Side-chain preferences of a minibinder against EsiB

A tyrosine on one of the helices of EsiB, the secretory immunoglobulin A-binding protein from Pontiella desulfatans, lies at the centre of the site considered here. Two helices of a 70-residue minibinder meet over its ring. Both the structures and the effects of each sequence change are inferred by computation, not measured.

Target sequence: MKSFVLVCSFAWSTFSVQAVGQFTTAMEHFEKKEYQKAELIFRQEATSDNVAAYYYLGKCCSESDRLEEAVKWYQKGAELKDPAAQNGLAWCYQNGLGVYVDLSEAIRLYRLSAEQDFPKAMSNLGYCYSNGIGVKEDHKIGFEWFSKAAEKHNPYAEYAIGFAYFYGLGVEENREKCA

Starting binder: MEITFKEHMNAQRELLEELADSGSSSDDIDDEFLDAIDAIDVDNVDDETKEQVADLLERLHPLFQKFFQR

Predicted complex (target, then binder):
Amino acid sequence: MKSFVLVCSFAWSTFSVQAVGQFTTAMEHFEKKEYQKAELIFRQEATSDNVAAYYYLGKCCSESDRLEEAVKWYQKGAELKDPAAQNGLAWCYQNGLGVYVDLSEAIRLYRLSAEQDFPKAMSNLGYCYSNGIGVKEDHKIGFEWFSKAAEKHNPYAEYAIGFAYFYGLGVEENREKCA
Amino acid sequence: MEITFKEHMNAQRELLEELADSGSSSDDIDDEFLDAIDAIDVDNVDDETKEQVADLLERLHPLFQKFFQR
Repeated sequence: MKSFVLVCSFAWSTFSVQAVGQFTTAMEHFEKKEYQKAELIFRQEATSDNVAAYYYLGKCCSESDRLEEAVKWYQKGAELKDPAAQNGLAWCYQNGLGVYVDLSEAIRLYRLSAEQDFPKAMSNLGYCYSNGIGVKEDHKIGFEWFSKAAEKHNPYAEYAIGFAYFYGLGVEENREKCA
Repeated sequence: MEITFKEHMNAQRELLEELADSGSSSDDIDDEFLDAIDAIDVDNVDDETKEQVADLLERLHPLFQKFFQR
């Protein structure tokens, strides 16, 4: 459910038939960038059974520049093991958004999210290894994480693999493979 | 994982289009990069094509790292 809500907009064909509810309405507001309206509804929907609402509350707060509040919502989703919230919270720790920078915590949360096959977290973890952010720089480990994300069609990871082949970063240089 | 040269160029286009849709870059910069990507002959990868890609990547890579790592 969690990753579905991140990548899926109201445009996927089956959503409105099965459950026309307040969460669907909140997502419509969110997609129109009506963050205050979306936030009101997501607050009503937030429960342990609808874990995805916590991630979107964090996003609404973040888009409204209420970064400390965004972190609180991401933390609730992360405690309930929502990988989108784990990834969002990791990003906050990496960049000091609503919290002080803590690269060790960022890596821990990215790994928890990536181990749930969340492609953006796989890509972010690959980025961290490729650039030595919170970990010792290791282009081979970075390439391995990017490869997993690219198998799930993460666009940045697909780009990063081509870049790695083009310059020999964690793989033998092969500009014909530089896809 | 193996990705073809054509798939890699498509991934660059896709990222640039996402950046343009976000409003984080100017329309002139986005059009310049898209024109450069479109000029690359993905079906005939020779040394000149590889140099074109290297020049393009020197400009695109910092941009992509800045905007798409989250």

This tyrosine is the target's Tyr159, flanked by Gly162, Phe163 and Phe166 on one side and by Pro155 and Tyr156 on the other. The binder's first and third helices cover these residues, while its C-terminal tail extends towards the target's Trp91 and Lys120. Each candidate is made from the best design so far, called the template, and changes always refer to the binder.

If F5M, A11S, A54P and F68Q were made together, binding would probably be compromised. The starting side chains rest against the target's Cys178, Glu158 and Tyr159, Phe166, and Tyr156, respectively, but the candidate cannot be placed reliably. Proline at position 54 may disturb the third helix, although its effect cannot be separated from the rest.

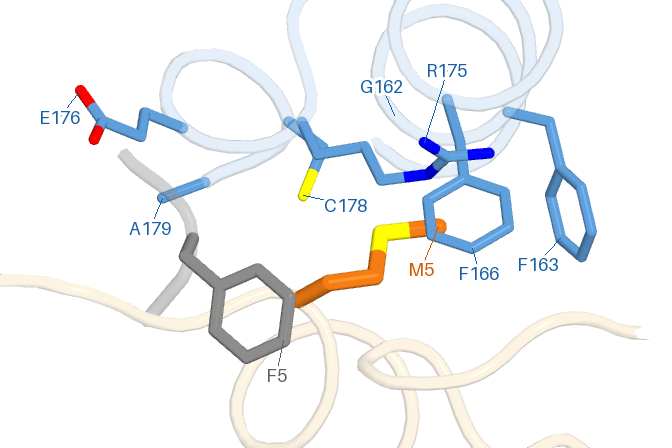
F5M near target Phe166 and Cys178, with the old side chain gray, the new one orange and target residues blue. The close-ups each come from a single predicted structure, whose polar contacts are dashed; a bond that most other predictions lack is treated as absent in the text.

The pair H8F and Q65E is predicted to be a large improvement, and becomes the template. Binder His8 lies against target Tyr159, Gly162 and Cys178, hydrogen bonding to the cysteine's backbone. Phenylalanine gives up that bond but reaches target Phe163 and Phe166. Glycine has no side chain, so it plausibly leaves a hollow among the aromatic residues that suits a nonpolar ring. Binder Glu65 meets target Tyr127 as the glutamine does. The contacts thus point to position 8, though the pair does not isolate it.

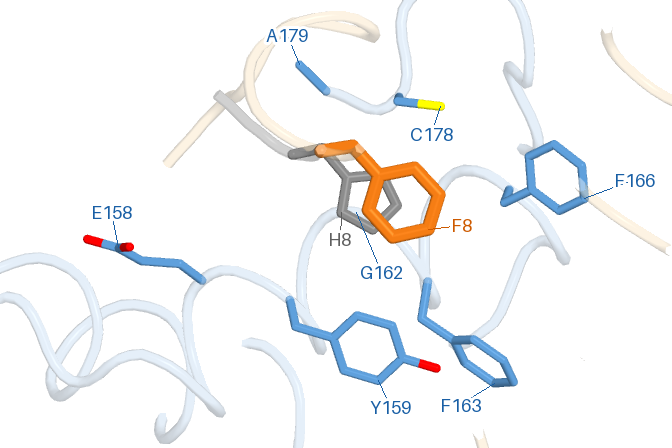
H8F beside target Tyr159, Gly162, Phe163 and Phe166.

It seems that F5H, A11L, L57Y and Q69E are together highly unfavorable to predicted binding. No dependable pose emerges. In the template, binder Leu57 sits among target Tyr159, Phe163, Phe166 and Tyr167, where a tyrosine might be too large. A new charge at position 69, beside target Trp91, could also contribute.

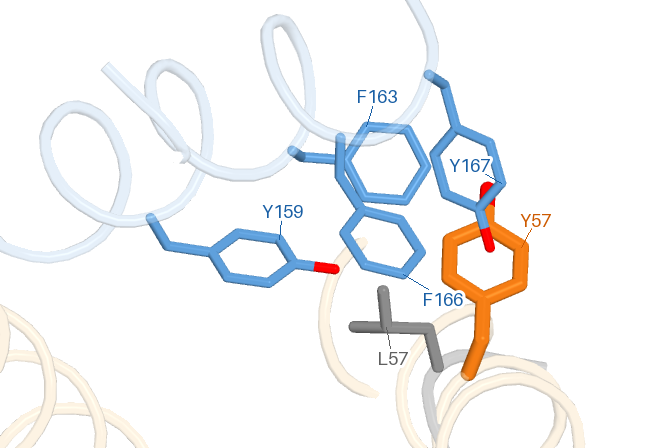
L57Y overlaid on the template's pose, with target Tyr159, Phe163, Phe166 and Tyr167.

With K50L alone, binding would probably improve, and the change is kept. The lysine lies along target Arg175 and forms a salt bridge with Glu176. Leucine retains only the Arg175 contact, perhaps suiting the arginine's hydrocarbon stem without bringing a second positive charge close. The binder's N-terminus also shifts, with Ile3 gaining a backbone hydrogen bond to target Cys178 and Glu2 losing its salt bridge to target Lys177. The loss of salt bridges need not mean a poorer design.

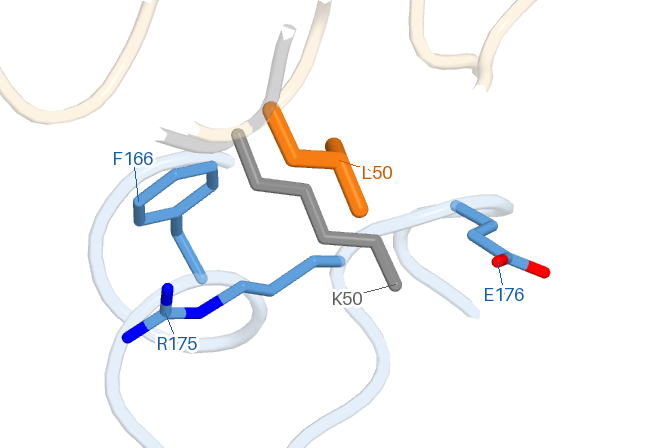
K50L beside target Phe166, Arg175 and Glu176.

The combination of L57E, E65D and R70A is a predicted regression from the template. Binder Glu57 hydrogen bonds to target Tyr159 but lacks the leucine's contacts with Phe163, Phe166 and Tyr167, and a carboxylate is a poor match for such greasy surroundings. Binder Asp65 adds a hydrogen bond to target Tyr156, and Ala70 removes a positive charge near target Lys59. Neither apparent gain rescues the candidate.

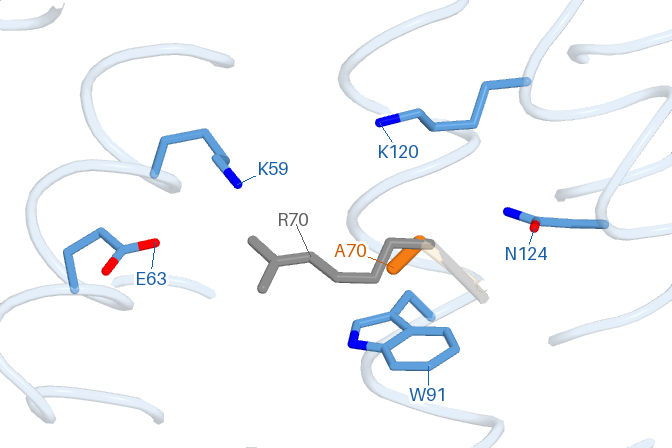
R70A near target Lys59, Trp91 and Lys120.

E2Q, E18K, L50S and R70E appear, as a group, to be very unfavorable to modelled binding. Serine discards the leucine just gained beside target Arg175, whereas glutamate at position 70 might be expected to suit target Lys59. The candidate has no trustworthy placement, so the contacts cannot explain the result.

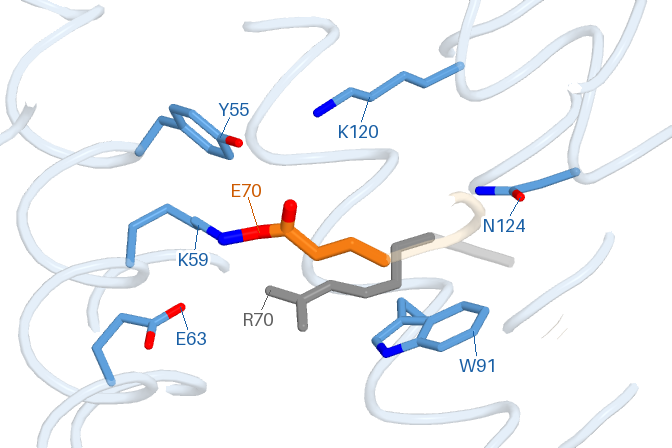
R70E near target Lys59, Glu63, Trp91 and Lys120.

If A11K, F33D, L34M and F68P were introduced, binding would probably improve, and all four pass into the template. Binder Lys11 preserves the alanine's contacts with target Glu158 and Tyr159 and adds a salt bridge to the glutamate. Positions 33 and 34 have no lasting contact with the target. Binder Pro68 only grazes target Trp91, and the tail rearranges: binder Phe67 takes over Phe68's contact with target Tyr156, while binder Gln69 leaves target Tyr127 for Asn87 and Lys120. The salt bridge, the reshaped tail or both could be responsible.

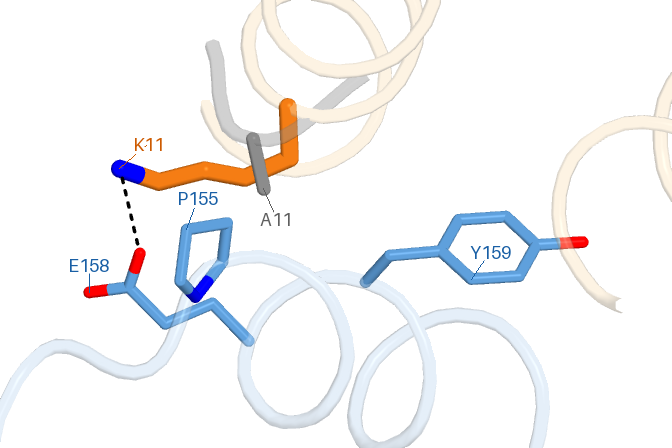
A11K beside target Pro155, Glu158 and Tyr159.

Together, Q12M, E18D, F64Y and R70F mark a predicted step back. Binder Met12 and Tyr64 still touch target Tyr159, and Asp18 loses only a marginal contact with target Pro155. Binder Phe70 lies against target Lys59 and Trp91 but forfeits the arginine's hydrogen bond to Ser62 and salt bridge to Glu63, suggesting that this pocket prefers a polar occupant. Binder Phe8 also slips away from target Phe166.

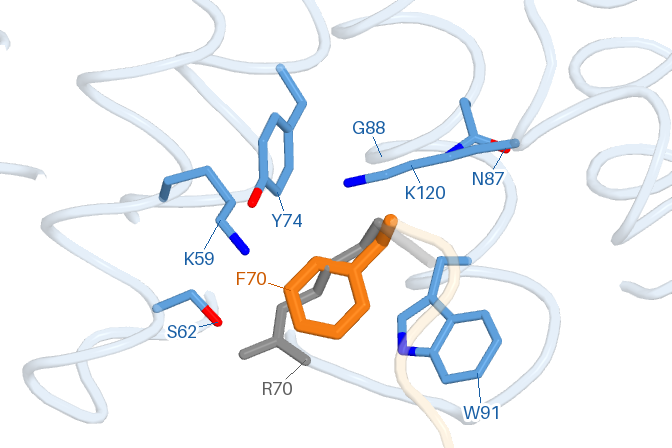
R70F near target Lys59, Ser62, Trp91 and Lys120.

It seems that A54M, H61D and Q69L jointly do severe harm to predicted binding. The pose becomes uncertain, but the template shows what is at stake. Binder Ala54 sits against target Phe166, His61 hydrogen bonds to target Tyr159, and the Gln69 side chain bonds to target Ser123 and Asn154. Leucine cannot reproduce the amide's bonds, and methionine may crowd the phenylalanine.

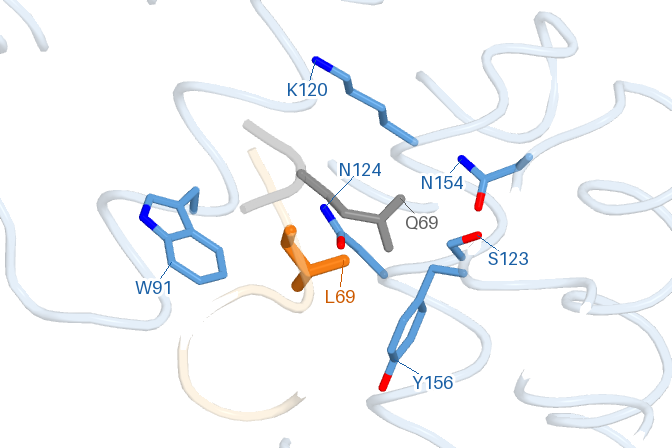
Q69L among target Trp91, Ser123, Asn124 and Asn154.

Were F8T, A54W and E65Y made, binding would probably be badly compromised. Again the binder finds no convincing position. Threonine is probably too small to span the hollow over target Gly162, while tryptophan puts a bulky ring where alanine meets target Phe166. Tyrosine also replaces the glutamate that now hydrogen bonds to target Tyr127.

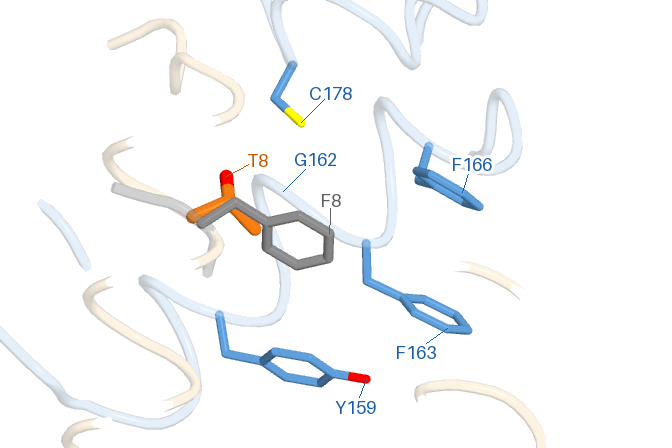
F8T overlaid on the template's pose, with target Tyr159, Gly162, Phe163 and Phe166.

The pair E2W and E65W is a large predicted regression. Binder Trp2 trades target Ala179 for Tyr165 and Lys177, and binder Trp65 spreads from target Tyr127 to Phe146, Tyr159 and Ala160. Meanwhile, binder Ile3 loses its backbone bond to target Cys178, Phe67 leaves target Tyr156, and Gln69 loses its bond to target Ser123. The large rings may win local contact at the price of displacing both ends of the binder.

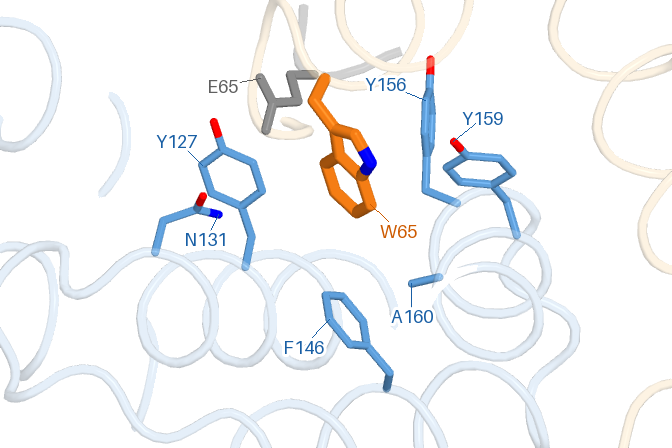
E65W near target Tyr127, Phe146, Tyr159 and Ala160.

D55Q, F67I and R70N together appear favorable to computed binding, and are carried forward. Binder position 55 stays clear of the target, and Ile67 gives up target Pro155 and Tyr156 for a glancing contact with Trp91. Binder Asn70 keeps the backbone bonds to target Tyr55 and Lys120, and exchanges the arginine's links to Ser62 and Glu63 for hydrogen bonds to Lys59 and Tyr74. A neutral amide plausibly suits a pocket bordered by lysines, although it is not tested alone.

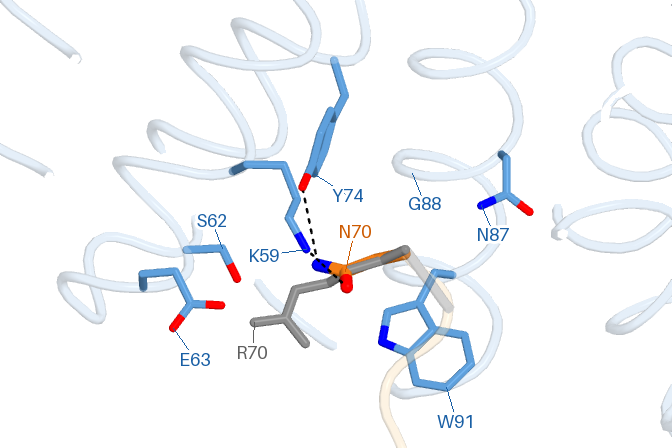
R70N among target Lys59, Ser62, Glu63, Tyr74 and Trp91.

If K11A, Q69G and N70R were made, binding would probably weaken. Binder Ala11 loses the salt bridge to target Glu158, and Gly69 cannot supply the side-chain bonds to target Ser123, Asn124 and Asn154. Binder Arg70 leaves the pocket for target Asn154 and Tyr156. Since arginine occupies that pocket in earlier templates, the move may reflect the loss of the neighbouring glutamine as an anchor.

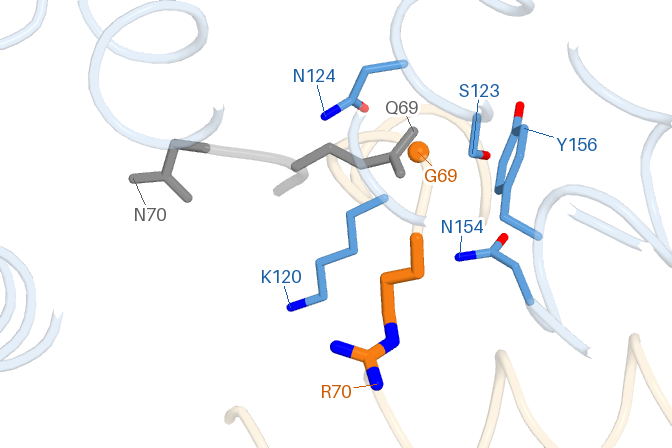
N70R and Q69G, with the old binder overlaid on the new pose, near target Lys120, Asn124, Asn154 and Tyr156.

E65K produces essentially no predicted change, and the template stands. Lysine still lies against target Tyr127, and hydrogen bonds to target Asn131 in place of the tyrosine. Tolerance of a charge reversal suggests that a long, flexible polar side chain matters more here than its charge. It also hints that H8F supplied most of the earlier gain.

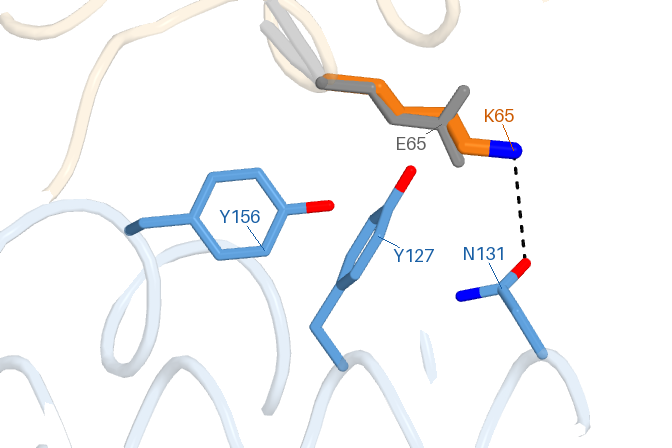
E65K near target Tyr127, Asn131 and Tyr156.

It seems that S22G, H61D, E65F and N70R are collectively very unfavorable to modelled binding. Binder Gly22 gains a backbone bond to target Lys33, and Asp61 retains the histidine's contacts with target Tyr159 and Phe163. Binder Phe65 loses the hydrogen bond to target Tyr127, Arg70 returns to target Ser62 and Glu63, and Ile3 loses its bond to target Cys178. These modest shifts do not explain so large a decline, though placing aspartate's charge against aromatic rings may be costly.

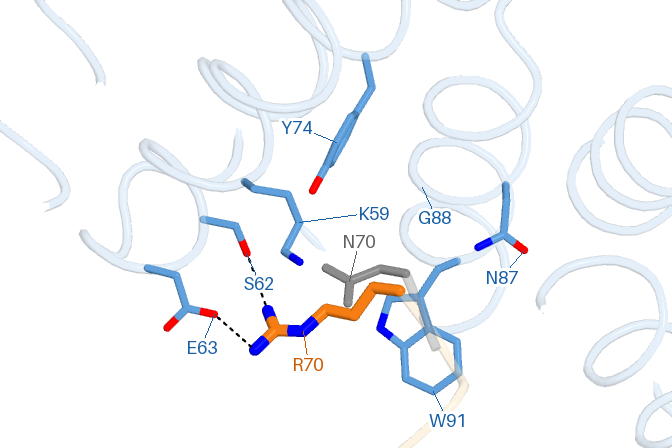
N70R among target Lys59, Ser62, Glu63, Tyr74 and Trp91.

With F8A alone, binding would probably be severely compromised. The phenylalanine touches target Tyr159, Gly162, Phe163, Phe166 and Cys178, and without it the binder has no reliable pose. This change isolates the importance of the ring, presumably because a methyl group leaves the hollow unfilled.

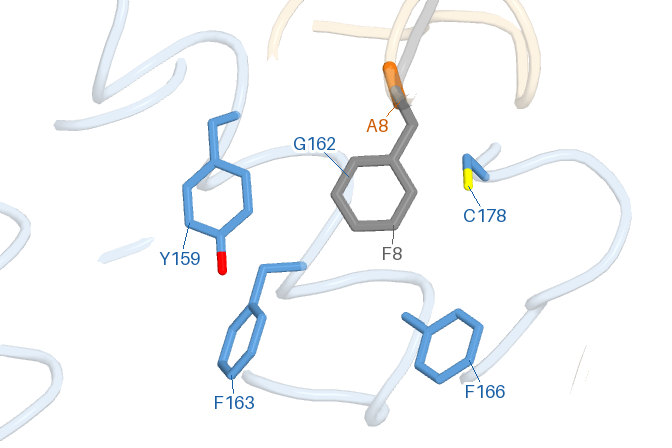
F8A overlaid on the template's pose, with target Tyr159, Gly162, Phe163, Phe166 and Cys178.

The best design overall carries H8F, A11K, F33D, L34M, K50L, D55Q, Q65E, F67I, F68P and R70N. Its interface is modelled with confidence, and it is predicted to bind far better than the starting design.

Final binder: MEITFKEFMNKQRELLEELADSGSSSDDIDDEDMDAIDAIDVDNVDDETLEQVAQLLERLHPLFEKIPQN

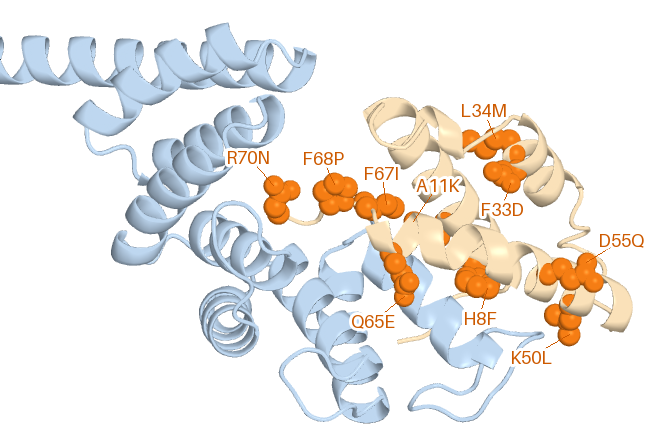
The final complex, with the target pale blue, the binder pale orange and side chains that differ from the start as orange spheres.

The predictions favor, above all, a nonpolar core around target Tyr159, Gly162, Phe163 and Phe166. Single changes support phenylalanine over alanine at binder position 8, leucine over lysine at position 50, and either glutamate or lysine at position 65. Grouped changes give less certain support to a small residue at 54, leucine at 57, histidine at 61 and a lysine at 11 to pair with target Glu158. In the tail, the predictions lean towards glutamine at 69 and asparagine at 70, whose amides bond to the polar residues around target Trp91. They argue against shrinking position 8 and, more tentatively, against proline or bulk at 54, acidic residues at 57 or 61, aromatic rings at 65, and loss of the amide at 69.